The site on MraZ, a transcriptional regulator from Katanobacteria, mixes aromatic and aliphatic side chains with charged groups and exposed backbone. A binder must cover the greasy parts without stranding the polar groups it takes away from water. Here a 63-residue minibinder with two helices makes the attempt. All structures and outcomes are computed, and none has been tested by experiment.

Target: MFLGEYKASCTQGKRVAIPGKLRKKISGDTVIATRGYENSIVIVTPEHFETLLEGVTDQPFISADKREATRFLLGGAHELNVDSQGRIVIPESLIEHAHIASDDVVFVGLGNWIELWDEHQWEQYRAQMARESVEIANRLVNVND

Starting binder: SDKEIAEILEDALIELATISRGMENFSKANGGKLSEKQVEFFLESAREVVKEAKKEIEEALKQ

Predicted structure:
Amino acid sequence: MFLGEYKASCTQGKRVAIPGKLRKKISGDTVIATRGYENSIVIVTPEHFETLLEGVTDQPFISADKREATRFLLGGAHELNVDSQGRIVIPESLIEHAHIASDDVVFVGLGNWIELWDEHQWEQYRAQMARESVEIANRLVNVND
Amino acid sequence: SDKEIAEILEDALIELATISRGMENFSKANGGKLSEKQVEFFLESAREVVKEAKKEIEEALKQ
């Protein structure tokens, strides 16, 4: 299970080290990176990626929604090698999708997956979610809604 | 401290909201239906966030 927020820096060639506390939870030397629905990169283990693909690829040409999901998940997915120092090279297409404008990035552990964000964009998202969290908490406490 | 506990709760709520949005967006991309394994993928993630927040609050109360 992946937990916590970790600041990191990309080096030349868009290489970044996966934080040690997250790296320890990854079996083997391979991760799958794909487009997040936010301005982010989703990083999962190959096993969890297979779980996410279940049902998406069963009948990819029957519905427009399933064709779009298949194209988004598979067409943007990259198998990345984790080197001996725990580093991955982030594909340019994913850098562009996530709008990573600087060397400063944040890894965010979300249980069964990791998200990689531009630091500035993460700060903006986090601030927005903090403002909205009071509404979510109020809804959970008010069971009569 | 009370401030530390409030920050732990706020962080946990942000993480849960992020997980919830992830599940919702993934469900929409799959035509509005998730398999049992896919639901468990997101549910396990939410449970871990809550478990970690509880642990952090317990540590904060020892100070």
């Amino acid at each position: 299970m992946f937990l916590g927020e970790y600041k990191a820096s990309c080096t030349q060639g868009k290489r970044v080290a996966i934080p040690g506390k997250l790296r320890k939870k990854i079996s083997g030397d391979t991760v799958i990176a794909t487009r997040g629905y936010e301005n982010s990169i989703v990083i999962v283990t190959p096993e969890h990626f297979e779980t996410l693909l279940e049902g998406v690829t069963d009948q990819p040409f029957i519905s427009a929604d399933k064709r779009e999901a298949t194209r988004f998940l598979l067409g943007g997915a990259h198998e990345l090698n984790v080197d001996s120092q725990g580093r991955i090279v982030i594909p340019e297409s994913l850098i562009e999708h996530a709008h990573i404008a600087s060397d400063d990035v944040v890894f965010v552990g979300l249980g069964n997956w990791i998200e990689l964000w531009d630091e500035h964009q993460w700060e903006q998202y986090r601030a927005q979610m903090a403002r909205e969290s009071v509404e979510i908490a109020n809804r959970l406490v008010n069971v009569n809604d | 401290s009370d401030k530390e506990i409030a920050e732990i709760l706020e962080d946990a709520l942000i993480e849960l909201a992020t997980i919830s949005r992830g599940m919702e967006n993934f469900s929409k991309a799959n035509g509005g239906k998730l398999s049992e394994k896919q639901v468990e993928f997101f549910l396990e993630s939410a449970r871990e966030v809550v478990k970690e927040a509880k642990k952090e609050i317990e540590e904060a109360l020892k100070q």

Each mutant is compared with the baseline, the best design so far, and its mutations are kept only if it scores higher. Residues belong to the binder unless assigned to the target.

Problem: What do R21Q, S35N and E40L do to the starting design?

Solution: The mutant scores below the baseline. R21, in helix 1, forms a salt bridge with target E38 and lies against target M129, whereas neutral Q21 only rests on target Y37. L40 finds no steady partner, and Q38 loses its hydrogen bond to the target's T51 backbone. These losses may outweigh new bonds from N35 and K37 to target E54.

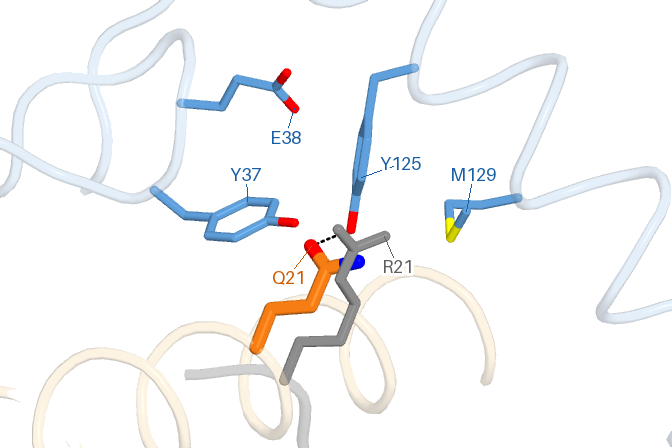
R21Q near target Y37, E38 and M129, with the old side chain gray, the new one orange and target residues blue. Here and below, any dashes link polar atoms that lie close in one sampled model; only those that persist from model to model count as bonds in the text.

Problem: How does the binder fare with I14W and F42L?

Solution: It scores far below the baseline, with no reliable placement on the target. I14 in helix 1 normally packs against target R126 and M129, and F42 in helix 2 against target L52 and W113. Tryptophan may crowd the first patch, or leucine underfill the second.

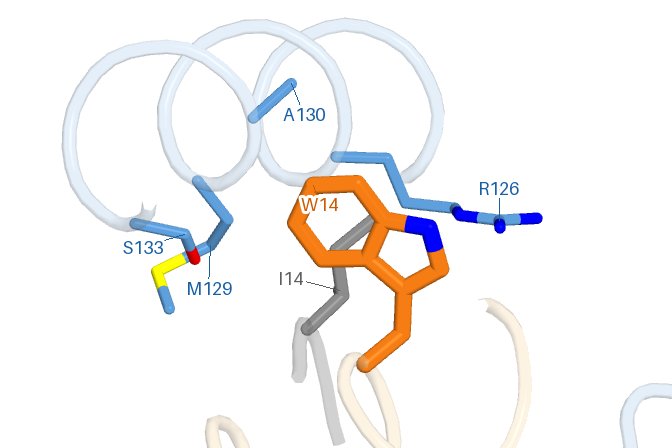
I14W beside target R126 and M129.

Problem: What happens when helix 2 takes Q38K and F41M?

Solution: The score falls far below the baseline, and the binding mode becomes uncertain. Q38 had hydrogen-bonded to the backbone of target T51, L52 and E54, while F41 sat among target H48, L52, N112 and W113. Lysine cannot accept hydrogen bonds as an amide does, and methionine lacks a flat ring. Either could matter.

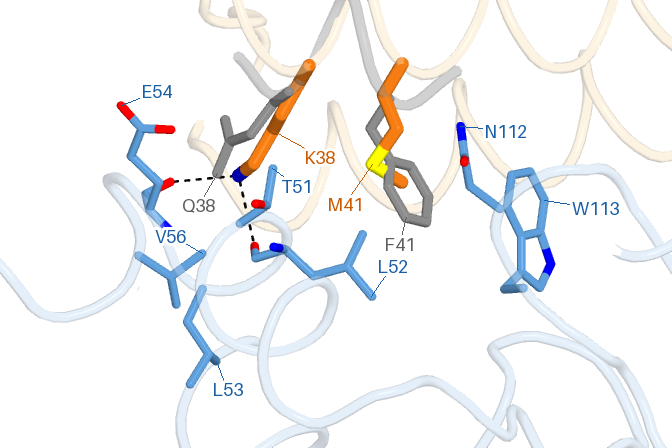
Q38K and F41M near target T51, L52, E54 and W113.

Problem: What is the effect of G22N with S35T?

Solution: This mutant scores above the baseline. N22 reaches target W113, where glycine made no lasting contact. In the loop, S35 only grazed target E54, but T35, with a methyl beside its hydroxyl, both packs against it and hydrogen-bonds to it. A29 slips from target Y37, apparently an affordable loss. Both mutations join the baseline.

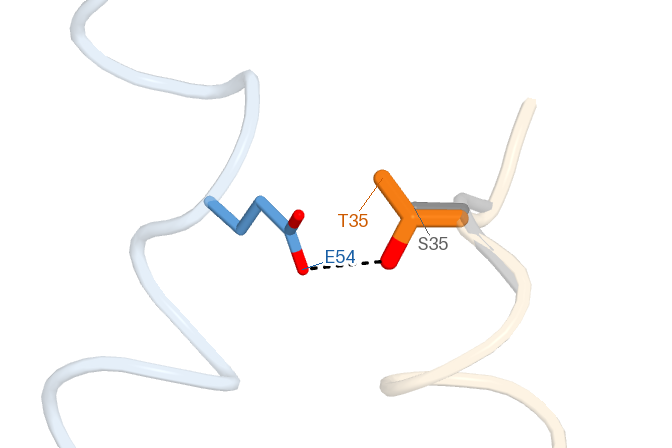
S35T next to target E54.

Problem: Where do L13Q, R21V and F41H leave the design?

Solution: Far below the baseline, without a dependable docked structure. L13 had no steady target contact, but valine cannot keep R21's salt bridge, and histidine puts a smaller, polar ring in F41's largely hydrophobic seat.

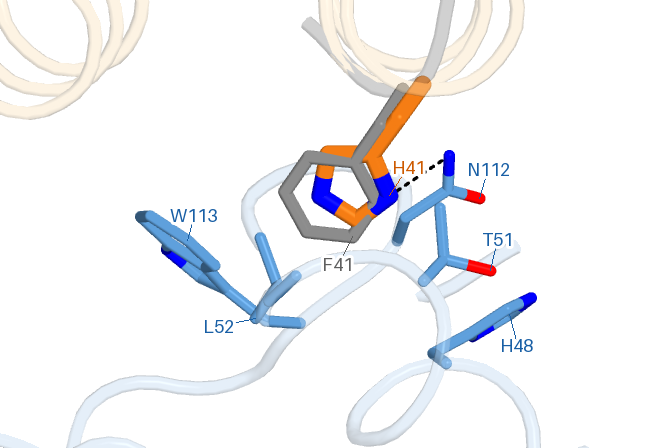
F41H among target H48, L52, N112 and W113.

Problem: How does E15D combine with F41Q?

Solution: The pair scores far below the baseline, and the complex cannot be modelled with confidence. Aspartate shortens a side chain that lay on target L110, while glutamine offers target L52 and W113 a polar amide in place of a ring.

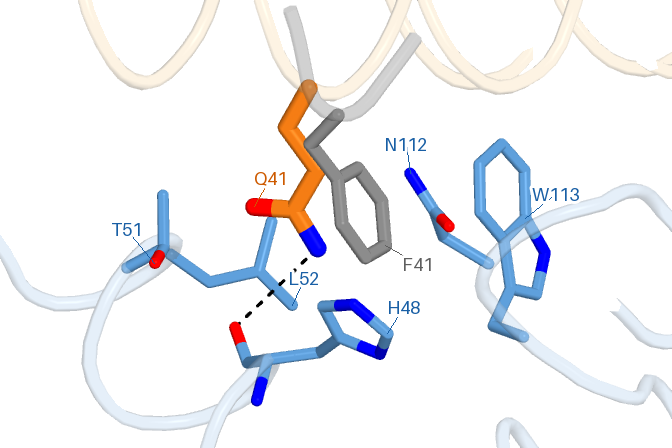
F41Q near target L52, N112 and W113.

Problem: What follows from N30I and F42L?

Solution: A score far below the baseline, with no trustworthy pose. N30 only brushed target V56 and A69, whereas F42 packed on target W113. Losing that aromatic contact is a plausible cause, though β-branched isoleucine could also disturb helix 1.

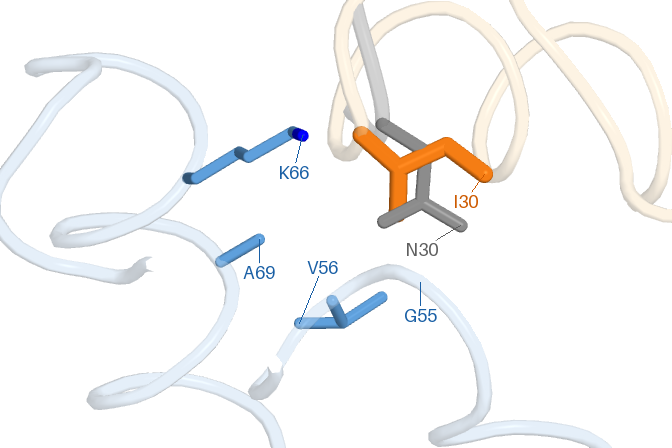
N30I near target V56 and A69.

Problem: What if the neighboring phenylalanines change together, through F41M and F42I?

Solution: The mutant lands far below the baseline, its position unresolved. Both replacements are hydrophobic, so greasiness alone seems insufficient beside target W113. The size and shape of the rings probably count.

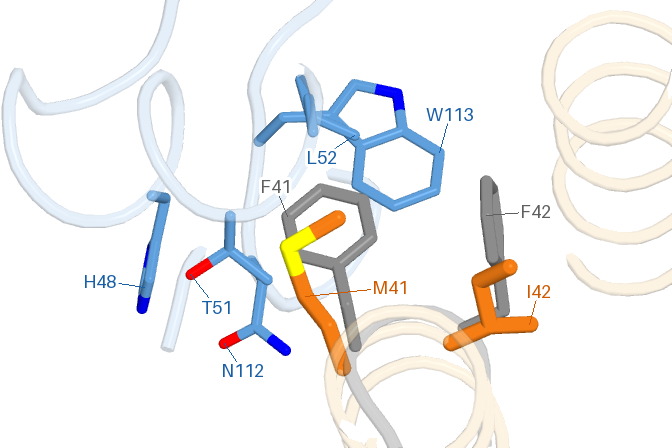
F41M and F42I facing target H48, L52 and W113.

Problem: What do E15K and A29Y bring to helix 1?

Solution: The mutant scores about level with the baseline. K15 keeps the contact with target L110 and adds a salt bridge to target E5, while Y29 packs on target A69, which alanine hardly reached. The contacts do not explain why these additions bring no gain, and neither mutation is kept.

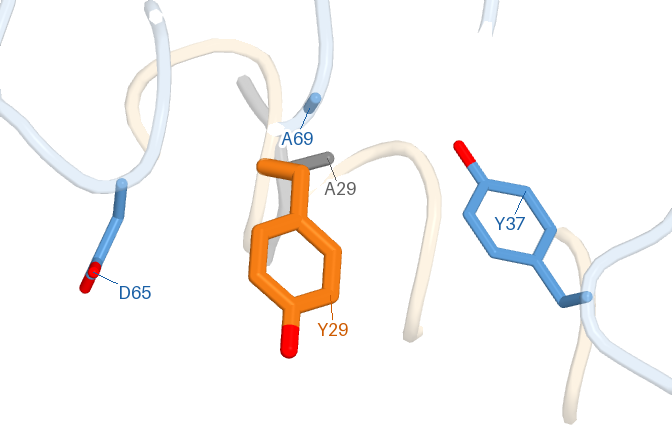
A29Y near target Y37, D65 and A69.

Problem: What do E15H and N25K bring to the same helix?

Solution: Together they score above the baseline. H15 hydrogen-bonds to target E5 and packs on it, L110 and W122, a mixed patch that should suit a polar ring. K25 keeps asparagine's contact with target Y37 and adds a salt bridge to target E38. I14 now touches target W122 too. The credit cannot be divided, and both mutations are carried forward.

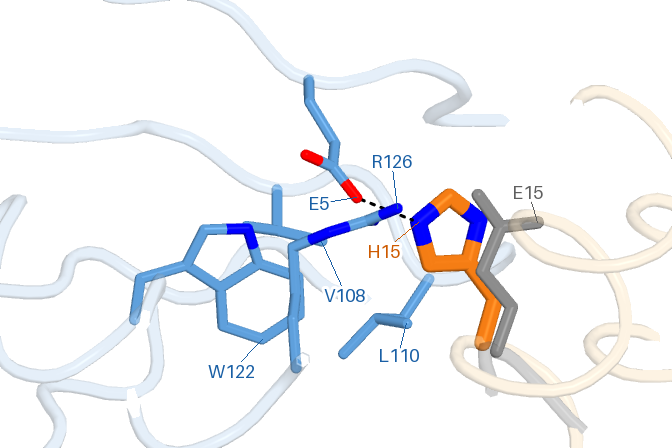
E15H among target E5, L110 and W122.

Problem: How does this baseline respond to F42L with E52S?

Solution: The score drops far below it. F42 had packed on target L52 and W113, but L42 holds neither, while S52 still touches target L3 as glutamate did. The lost ring is the likelier cause, despite new contacts from F41 and S45 to target T51 and N112, respectively.

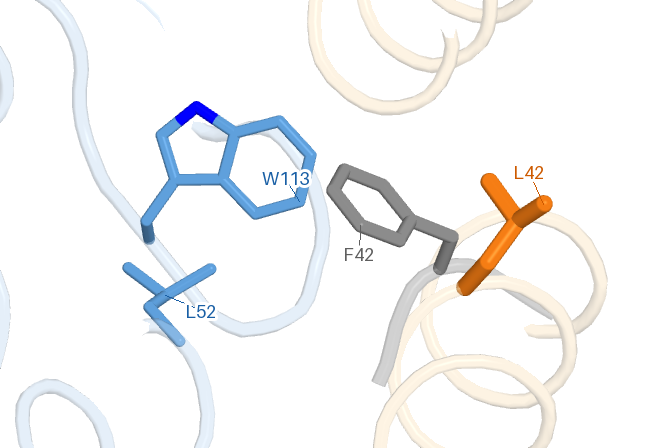
F42L beside target L52 and W113.

Problem: What comes of I14Q and K37R?

Solution: This mutant scores far below the baseline. Q14 hydrogen-bonds to target R126 but gives up isoleucine's packing on target W122 and M129. R37 gains a salt bridge to target E54 and a hydrogen bond to target T51. The added polar bonds seem a poor exchange for hydrophobic cover.

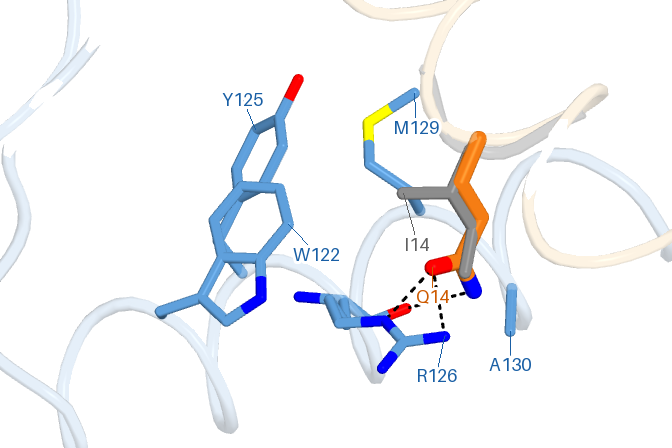
I14Q near target W122, R126 and M129.

Problem: What is the result of F26Y, S45N and E48R?

Solution: It scores far below the baseline, and no convincing pose emerges. Small S45 had nestled against target G111, bonding to the backbone of target L110 and N112, where asparagine may not fit. Tyrosine also adds a hydroxyl to a ring that packed on target Y37 and L52, and arginine reverses the charge beside target M1.

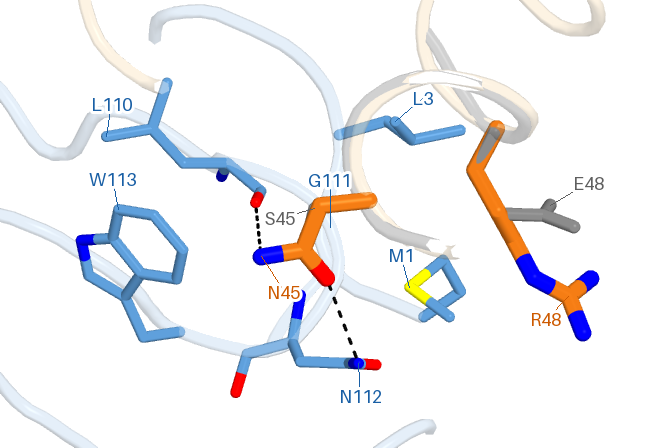
S45N and E48R near target M1, L110, G111 and N112.

Problem: How do I19V, A29V and S45H perform?

Solution: They score far below the baseline, leaving the docking in doubt. V19 trims a side chain that covered target L110 and W113, and V29 puts β-branching at the interface edge. Histidine, like asparagine, may be too large for serine's place against the target loop.

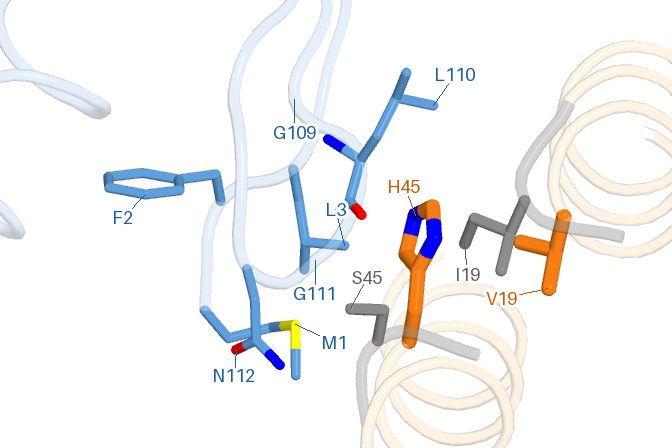
I19V and S45H near target L110, G111 and N112.

Problem: What if one ring is added and another removed, with I14Y and F41T?

Solution: The mutant falls far below the baseline and has no credible placement. Tyrosine may fit poorly between target W122, R126 and M129, and threonine is probably too short to fill F41's space.

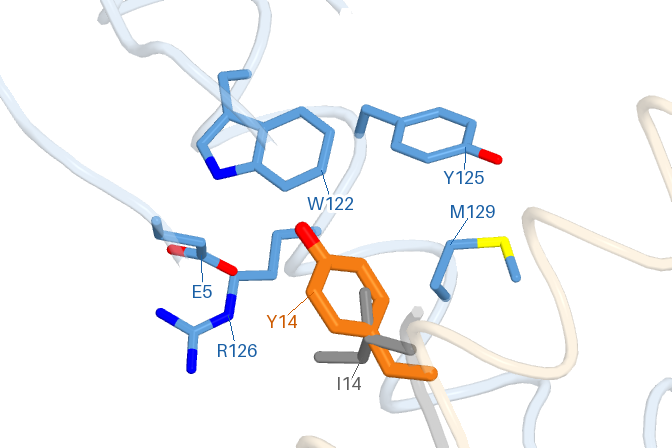
I14Y among target W122, R126 and M129.

Problem: What do A29D, N30L and E48A accomplish?

Solution: This combination scores above the baseline. At the end of helix 1, faint contacts become definite: D29 hydrogen-bonds to target Y37, and nonpolar L30 packs on target V56. F26 also reaches target L73. A48 still touches target M1, so that contact needs no glutamate. All three mutations are kept, though their separate contributions are unknown.

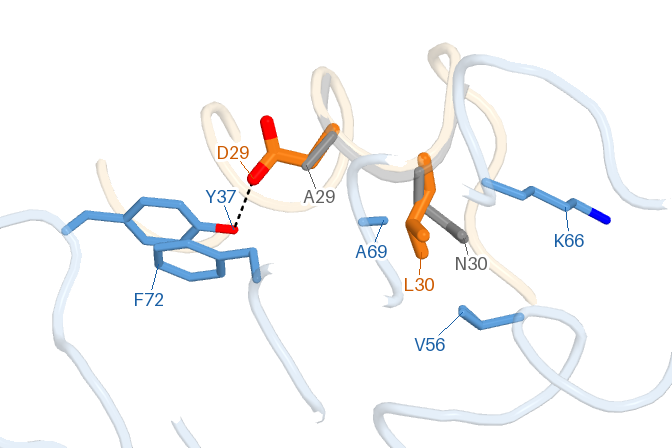
A29D and N30L near target Y37, V56 and A69.

Problem: Where does a mutant with E7K, A17L and E52Q stand?

Solution: Roughly even with the baseline, which stays in place. L17 packs on target M129, which alanine only skimmed, but K7 brings a positive charge near target R126, and the effects may cancel. Q52 preserves the contact with target L3.

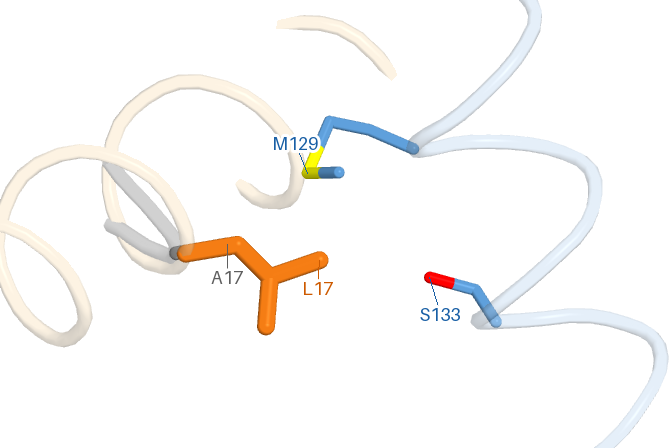
A17L beside target M129 and S133.

Problem: How does the design take I19V, F41V and E52I?

Solution: It scores far below the baseline. V19 and I52 retain their predecessors' partners. V41 keeps the backbone hydrogen bond to target N112 and touches target T51, but loses target H48 and W113, while Q38 lets go of target T51. The missing ring is the leading suspect, and gains elsewhere, including a hydrogen bond from N22 to target E115, do not compensate.

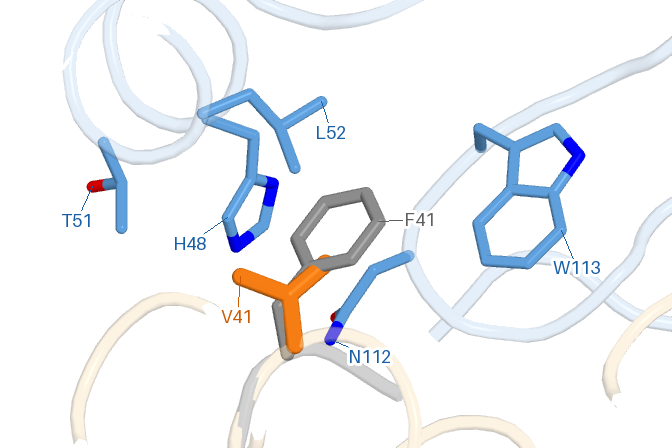
F41V among target H48, T51, L52 and W113.

The best design carries E15H, G22N, N25K, A29D, N30L, S35T and E48A. It scores far above the start and has a confidently predicted interface.

Final binder: SDKEIAEILEDALIHLATISRNMEKFSKDLGGKLTEKQVEFFLESARAVVKEAKKEIEEALKQ

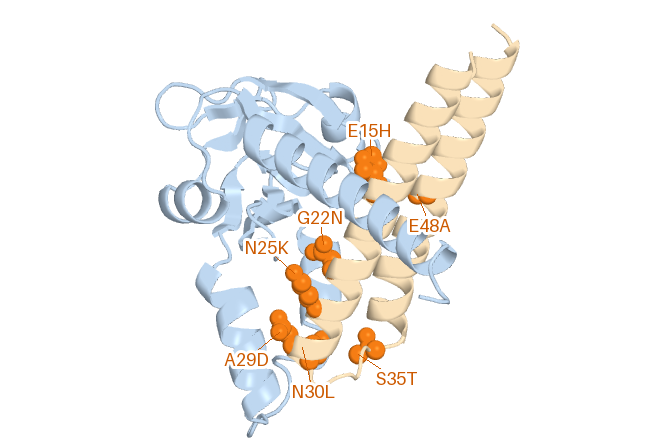
The final complex, with the target pale blue, the binder pale orange and side chains that differ from the start as orange spheres.

The predictions favor a hydrophobic center: F41 and F42 against the target's L52 and W113 region, I19 on target L110, and medium-sized aliphatic I14 between target W122 and M129. They also favor small S45 and the Q38 amide for bonding to the target's backbone. Every mutant altering one of these positions scores far lower, although each carries other mutations too.

Around that center, the favored side chains match their neighbors: R21 and K25 for acidic target E38, H15 for target E5 and W122, N22 against target W113, D29 for target Y37, T35 for target E54 and L30 for target V56. Positions 48 and 52 appear more permissive. The predictions argue against removing the rings at 41 and 42, enlarging 45, or placing a polar or bulky aromatic residue at 14.